Student: The target is an Enterococcus RNA polymerase sigma factor of the sigma-70 family.

Target sequence: MKETIAPVIVEKYEGLIRKVTYRCGVYSHHHNFEDYLQEARWQLVLLAVDYTDIQSFEEAFPLSYLYKKLYWSLIDFQRKQKERENLVDLAKEGLEVPAKLEALNELEIQVAFQEFYTQLDEKDQERLTALLGGRPLSRQMKSYYRQILREKFKLFFQSF

Starting binder: MRRVLEEVRRRLEEVIEDPELVEFFMEEFERIAERAERRGVSEDEVLAYLYFLAGRFLIAFYFDIEDPERRRKYEELLDISFEYFLELERRRR

The predicted pose of the binder on its target:
Amino acid sequence: MKETIAPVIVEKYEGLIRKVTYRCGVYSHHHNFEDYLQEARWQLVLLAVDYTDIQSFEEAFPLSYLYKKLYWSLIDFQRKQKERENLVDLAKEGLEVPAKLEALNELEIQVAFQEFYTQLDEKDQERLTALLGGRPLSRQMKSYYRQILREKFKLFFQSF
Amino acid sequence: MRRVLEEVRRRLEEVIEDPELVEFFMEEFERIAERAERRGVSEDEVLAYLYFLAGRFLIAFYFDIEDPERRRKYEELLDISFEYFLELERRRR
Repeated sequence: MKETIAPVIVEKYEGLIRKVTYRCGVYSHHHNFEDYLQEARWQLVLLAVDYTDIQSFEEAFPLSYLYKKLYWSLIDFQRKQKERENLVDLAKEGLEVPAKLEALNELEIQVAFQEFYTQLDEKDQERLTALLGGRPLSRQMKSYYRQILREKFKLFFQSF
Repeated sequence: MRRVLEEVRRRLEEVIEDPELVEFFMEEFERIAERAERRGVSEDEVLAYLYFLAGRFLIAFYFDIEDPERRRKYEELLDISFEYFLELERRRR
């Protein structure tokens, strides 16, 4: 029996899998959340089957590639899920939940904000809250806070 | 909503070399714009949302851009995405 690194890879990249799933707009309360996680895990297994050690896998598939591959796969999976849900909705009740979740996806904005906010230190959390209308700021202070937080926003969404 | 979609497409094309990836994003954005139009969502709100999504999508695909001009356009788009992220959160609250 030959050992495969696929289980180790799936475990190691569980955080990436969750991050990509959230970026597709699928959050933990979503009724298909686990299906999305399993699809992403399967895609990693498919990439890992030809590799016998983690180092060679990571040299072949940098983090940016894995992120892109999983994202494309989950977007395609999401598209297929929406088609199935539309058929089920017509058969059962109507159009309530999928239409609401697909509108402007306000829940995605809420989760993204919460993720960003919780990664900031307390000082930057206060700055972000102030920019959102928590207290009055001069034009100079608004500009300064925006500059700081904009850089952290870029780093947060660029980091894995 | 055609004006909104054309603006966002232009921005994506300045960053993304792969036209298939641009079309992948635009297919989803067109669906969003159609739903938003049917529900009476303003063009300004749709534009803000699409820029937010564009920033998030590009982070997933393009954070290691080597071409300096494309990297500059990418950074500009992320700055816009951040400003719209704040605006959307403000409106949500």

Tutor: Every structure and every effect on binding here is a model's prediction, with nothing measured in an assay.

Student: What does the swap F82M do to the binder?

Tutor: It is computed to be unfavorable. F82, on the binder's fourth helix, rests against target L149, R150 and F153, and with methionine there the binder cannot be placed reliably. A broad, rigid ring probably fills this patch better than a flexible chain. The starting binder remains the parent sequence.

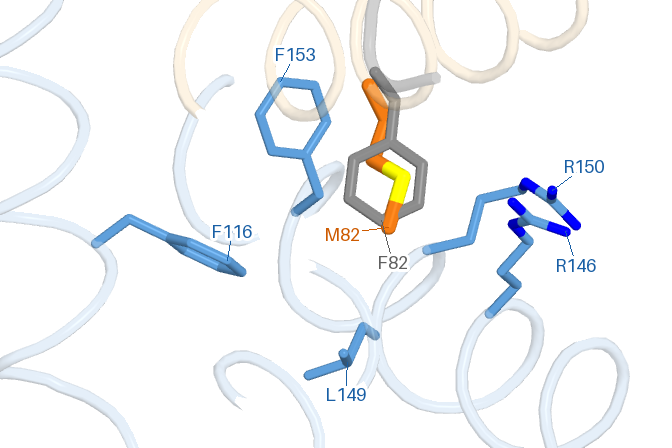
F82M near target L149, R150 and F153, with the old side chain gray, the new one orange and target residues blue. Each close-up shows one of several predicted models, with close polar atoms joined by dashes; the text counts only contacts that most of the models share.

Student: How about R56Y, on the third helix?

Tutor: That is computed to be about neutral, so it is not kept. Binder R56 forms a salt bridge with target E108 and touches F157. Tyrosine gives up the bridge, keeps F157 and adds target Y22 and A112. Elsewhere, binder Y49 gains a hydrogen bond to target E108, and binder I59 reaches target K19. These gains may offset the lost charge pair.

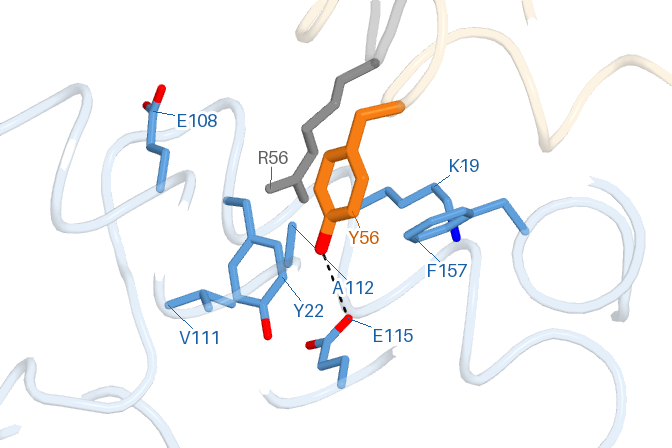
R56Y among target Y22, E108, A112 and F157.

Student: And D79M, on the fourth helix?

Tutor: This mutant is computed to be unfavorable. Binder D79 forms salt bridges with target R150 and K154, whereas the methionine version has no dependable bound structure. An uncharged chain cannot balance those basic residues, which likely explains the cost.

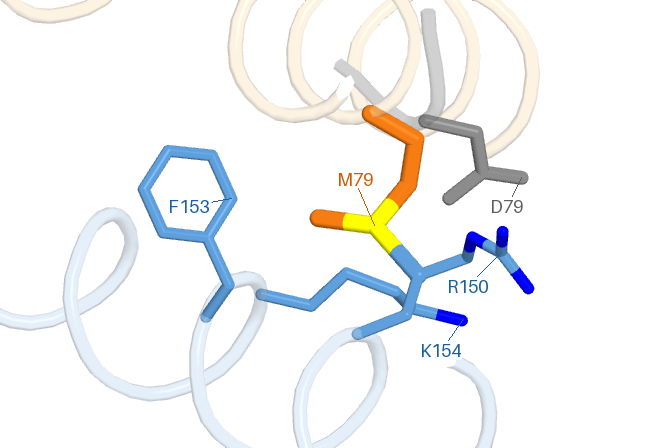
D79M beside target R150, F153 and K154.

Student: What happens with E83L, one turn along?

Tutor: It too is computed to be unfavorable. Binder E83 pairs with target R146 and R150, and with leucine the binder's placement becomes uncertain. Leucine suits a helix well, so the missing negative charge is the likelier cause.

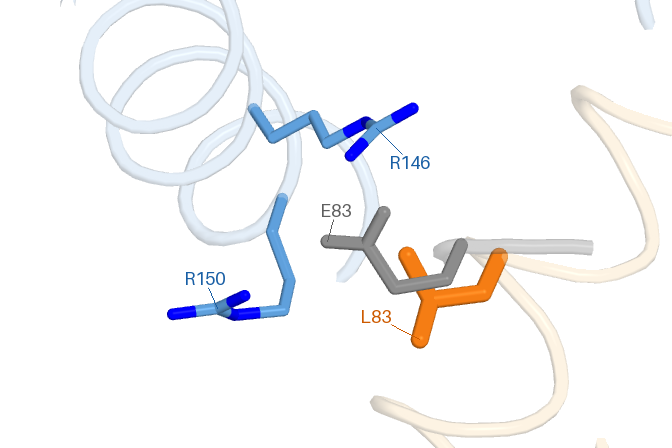
E83L with target R146 and R150.

Student: What about F63P, on the third helix?

Tutor: The computed effect is roughly neutral, and the parent sequence stays. Binder F63 lies against target S64, while proline has no lasting partner. Binder Y49 again gains its hydrogen bond to target E108, and binder R35 leaves target E102. The ring at position 63 seems to contribute little.

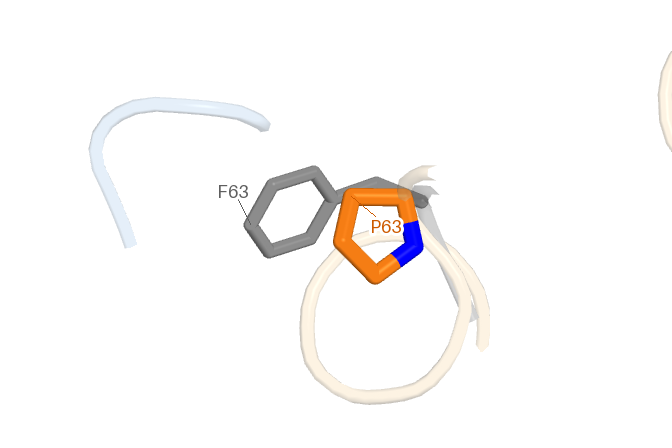
F63P, with the old binder laid onto the new pose and no target residue near enough to draw.

Student: How does A60P fare, in the same helix?

Tutor: It is computed to be favorable, and this mutant becomes the parent sequence. Binder A60 sits against target Y67, while proline only grazes target L63. Around it, binder R56 moves its salt bridge from target E108 to E115, binder Y49 gains the bond to E108, and binder R35 loses target E102. Proline restricts the backbone and can bend a helix, so the benefit may come from reseating the binder. Its own contact hardly explains it.

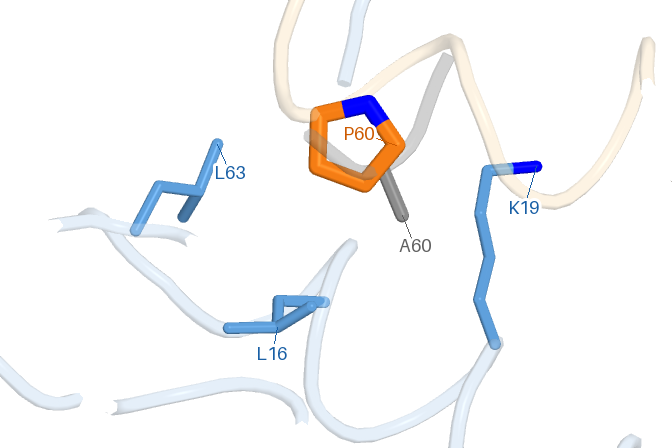
A60P near target L16, K19 and L63, with the old binder laid onto the new pose.

Student: What does the charge reversal R90E do?

Tutor: It is computed to make little difference and is not carried forward. Binder R90, on the fourth helix, is close to the similarly charged target R146. Glutamate removes that pairing but forms no salt bridge, only brushing target L132, while binder R93 gains contact with L132. Any repulsion was perhaps mild to begin with.

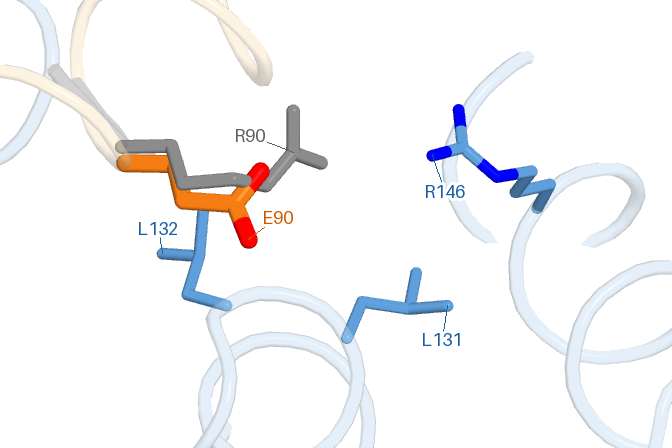
R90E alongside target L131, L132 and R146.

Student: And Y49F, on the third helix?

Tutor: Removing that hydroxyl is computed to be unfavorable. Both rings lie against target N105 and I109, but only tyrosine can hydrogen bond to target E108. Binder R93 picks up target L132, evidently without compensating. The hydroxyl appears useful in this parent sequence.

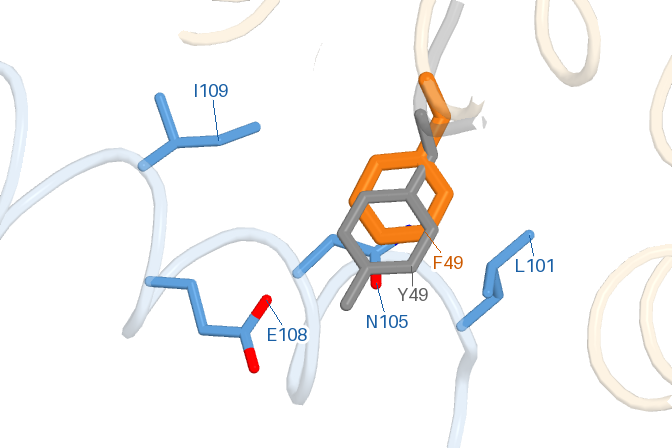
Y49F with target N105, E108 and I109.

Student: What comes of R92P, at the end of the fourth helix?

Tutor: That swap is computed to be strongly unfavorable. Binder R92 lies along target E106 and Q110, and the mutant yields no trustworthy bound arrangement. Proline removes the long side chain and may also distort the helix, and this mutant cannot separate the two effects.

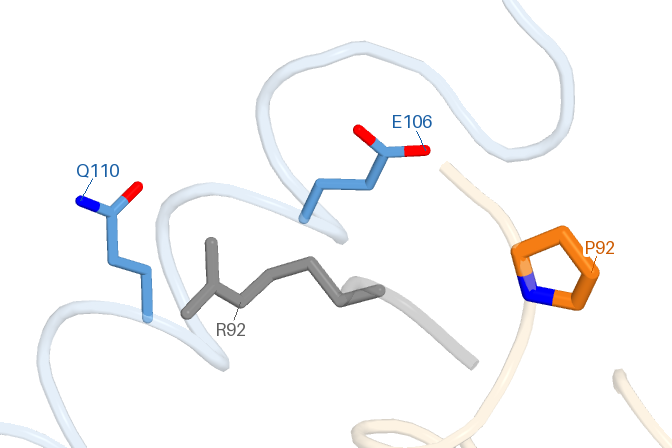
R92P near target E106 and Q110, with the mutant laid onto the earlier design's pose.

Student: What does F82M do now that the binder carries A60P?

Tutor: Once more it is computed to be unfavorable. Binder F82 still meets target L149, R150 and F153, and methionine again leaves the binding mode unresolved. The preference for phenylalanine holds in both backgrounds.

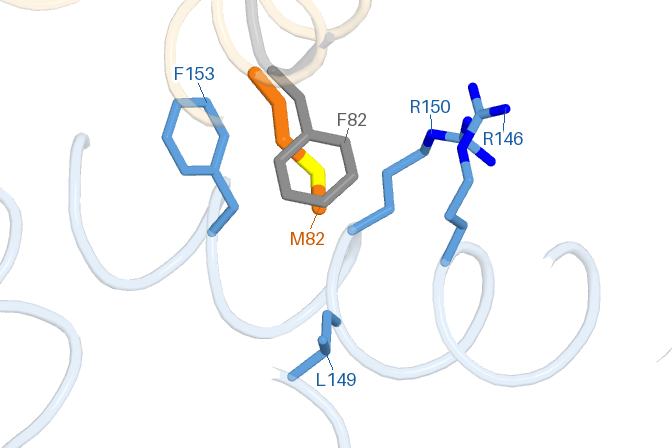
F82M beside target R146, L149, R150 and F153.

Student: How about I59G, on the third helix?

Tutor: This one is computed to be favorable, and it joins A60P in the parent sequence. Binder I59 touches target F157 and Q158 in the starting design, but has no stable contact once A60P is present. Glycine just skims those two residues. Meanwhile binder F24 reaches target R23, binder L53 meets target E108, and binder R56 regains its bridge to E108. The bridge from binder E28 to target R23 goes, as does the bond from binder Y49 to E108, so that bond is not always needed. A small, flexible residue beside the proline may let the helix settle differently.

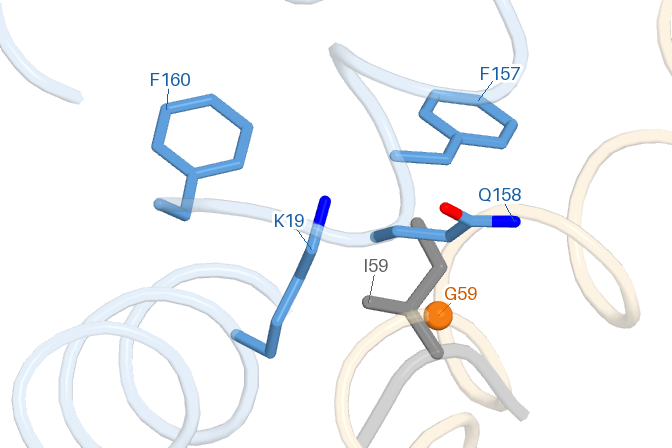
I59G among target K19, F157, Q158 and F160.

Student: What about E89P, on the fourth helix?

Tutor: The effect is computed to be very unfavorable. Binder E89 rests on target F113 and L132, whereas proline keeps only a faint touch of L132. Binder F52, L53 and R56 all lose contacts with target E108, although binder L78 gains target F157. Proline lacks the backbone NH that a helix uses for hydrogen bonding, so a distortion here plausibly spreads across the interface.

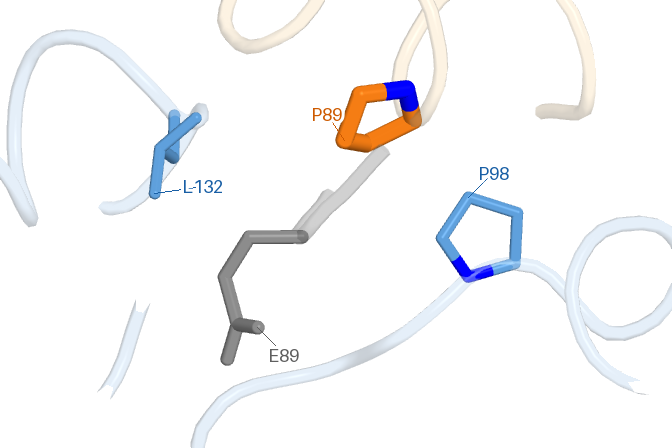
E89P near target P98 and L132, with the old binder laid onto the new pose.

Student: And R92S?

Tutor: Serine is computed to be strongly unfavorable as well. It makes no persistent contact where arginine meets target E106 and Q110. Binder F52 and L53 also come away from target E108, and binder R56 from target A112. Since serine and proline both fare badly, the long arginine side chain itself probably matters.

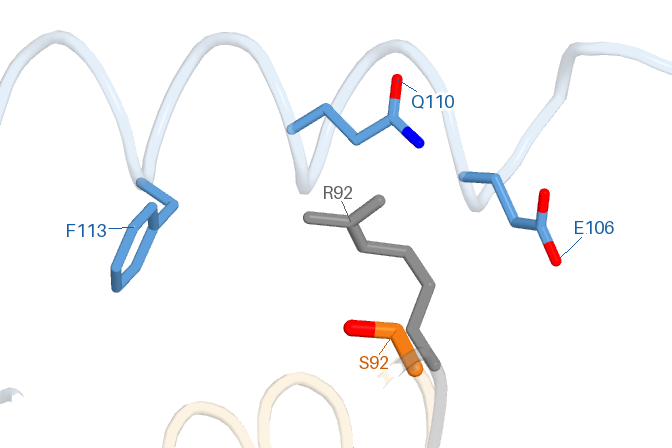
R92S with target E106, Q110 and F113.

Student: What does D18L do, in a binder loop?

Tutor: It is computed to be unfavorable by a wide margin. Binder D18 only grazes target S64, and leucine finds no regular partner. Binder F24 loses target R23 and Y67, and binder F25 also loses Y67, while binder R56 gains target F160. The direct contact is too slight to explain this. Aspartate often stabilizes the start of a helix, so it may help position the second helix, which carries those rings.

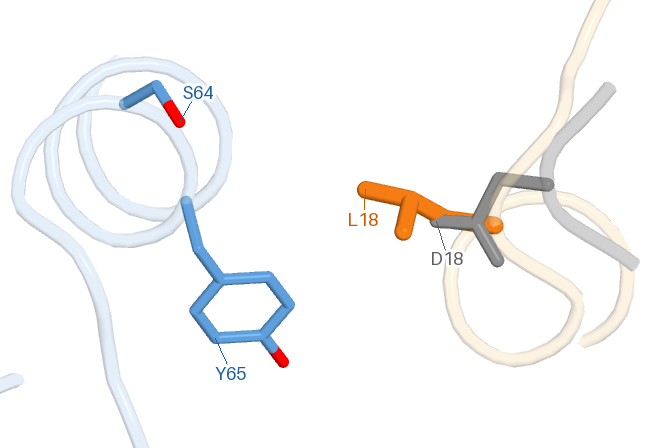
D18L beside target S64 and Y65.

Student: How does F57R turn out, on the third helix?

Tutor: It is computed to be strongly favorable and enters the parent sequence. Binder F57 leans on target R23. Arginine keeps that contact, despite their like charges, and adds a salt bridge to target E108. Binder E28 also recovers its bridge to R23, which may ease the repulsion. These pairs seem to outweigh the costs: binder D79 now sits near the acidic target E151, binder D64 loses target L63, and binder L78 loses target Q158.

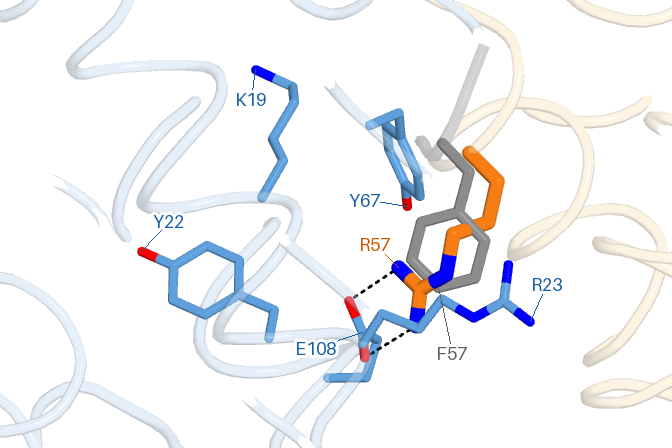
F57R among target Y22, R23, Y67 and E108.

Student: And F25L, on the second helix?

Tutor: That mutant is computed to be unfavorable and is set aside. Binder F25 touches target Y67, but leucine holds no contact. Binder L21 loses target S64, and binder F24 loses its contact and backbone hydrogen bond with target R23 while gaining target I75. Like charges also approach, binder E28 to target E108 and binder R31 to target K82. The ring probably helps hold this helix in register.

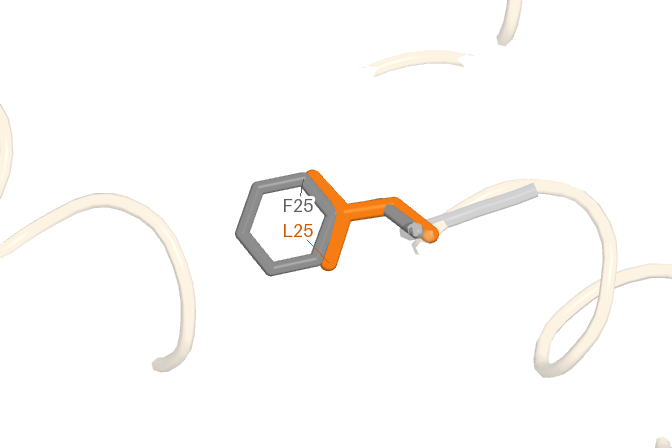
F25L, with the old binder laid onto the new pose and no target residue within drawing range.

Student: Which design comes out best overall?

Tutor: The one carrying F57R, I59G and A60P, which is predicted to bind far better than the starting binder.

Its sequence: MRRVLEEVRRRLEEVIEDPELVEFFMEEFERIAERAERRGVSEDEVLAYLYFLAGRRLGPFYFDIEDPERRRKYEELLDISFEYFLELERRRR

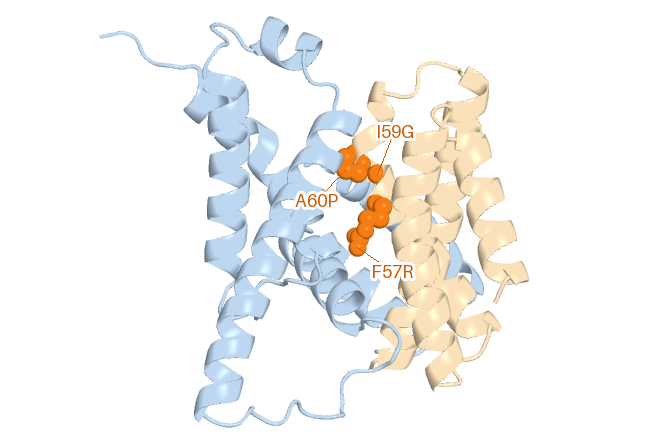
The whole final complex, with the target pale blue, the binder pale orange and the side chains that differ from the start as orange spheres.

Student: So what does this target want from a binder?

Tutor: On the binder's fourth helix, the predictions favor acids at 79 and 83 facing the target's basic R146, R150 and K154, phenylalanine at 82 against target L149 and F153, and arginine at 92 beside target E106 and Q110. Binder F85 also covers a hydrophobic patch, though no swap tests it.

On the third helix, they favor tyrosine at 49 and arginine at 57, which joins binder R56 in pairing with target E108. Position 56 tolerates tyrosine in the starting binder. Glycine at 59 and proline at 60 are preferred, probably for backbone shape. The second helix offers the rings of binder F24 and F25 to target Y67, perhaps supported by binder D18.

The predictions argue against making the binder's acids at 18, 79 or 83 hydrophobic, replacing its rings at 25 or 82 with aliphatic chains, or shortening R92. Proline depends on its location: it is favored at 60, tolerated at 63, and best avoided at 89 and 92.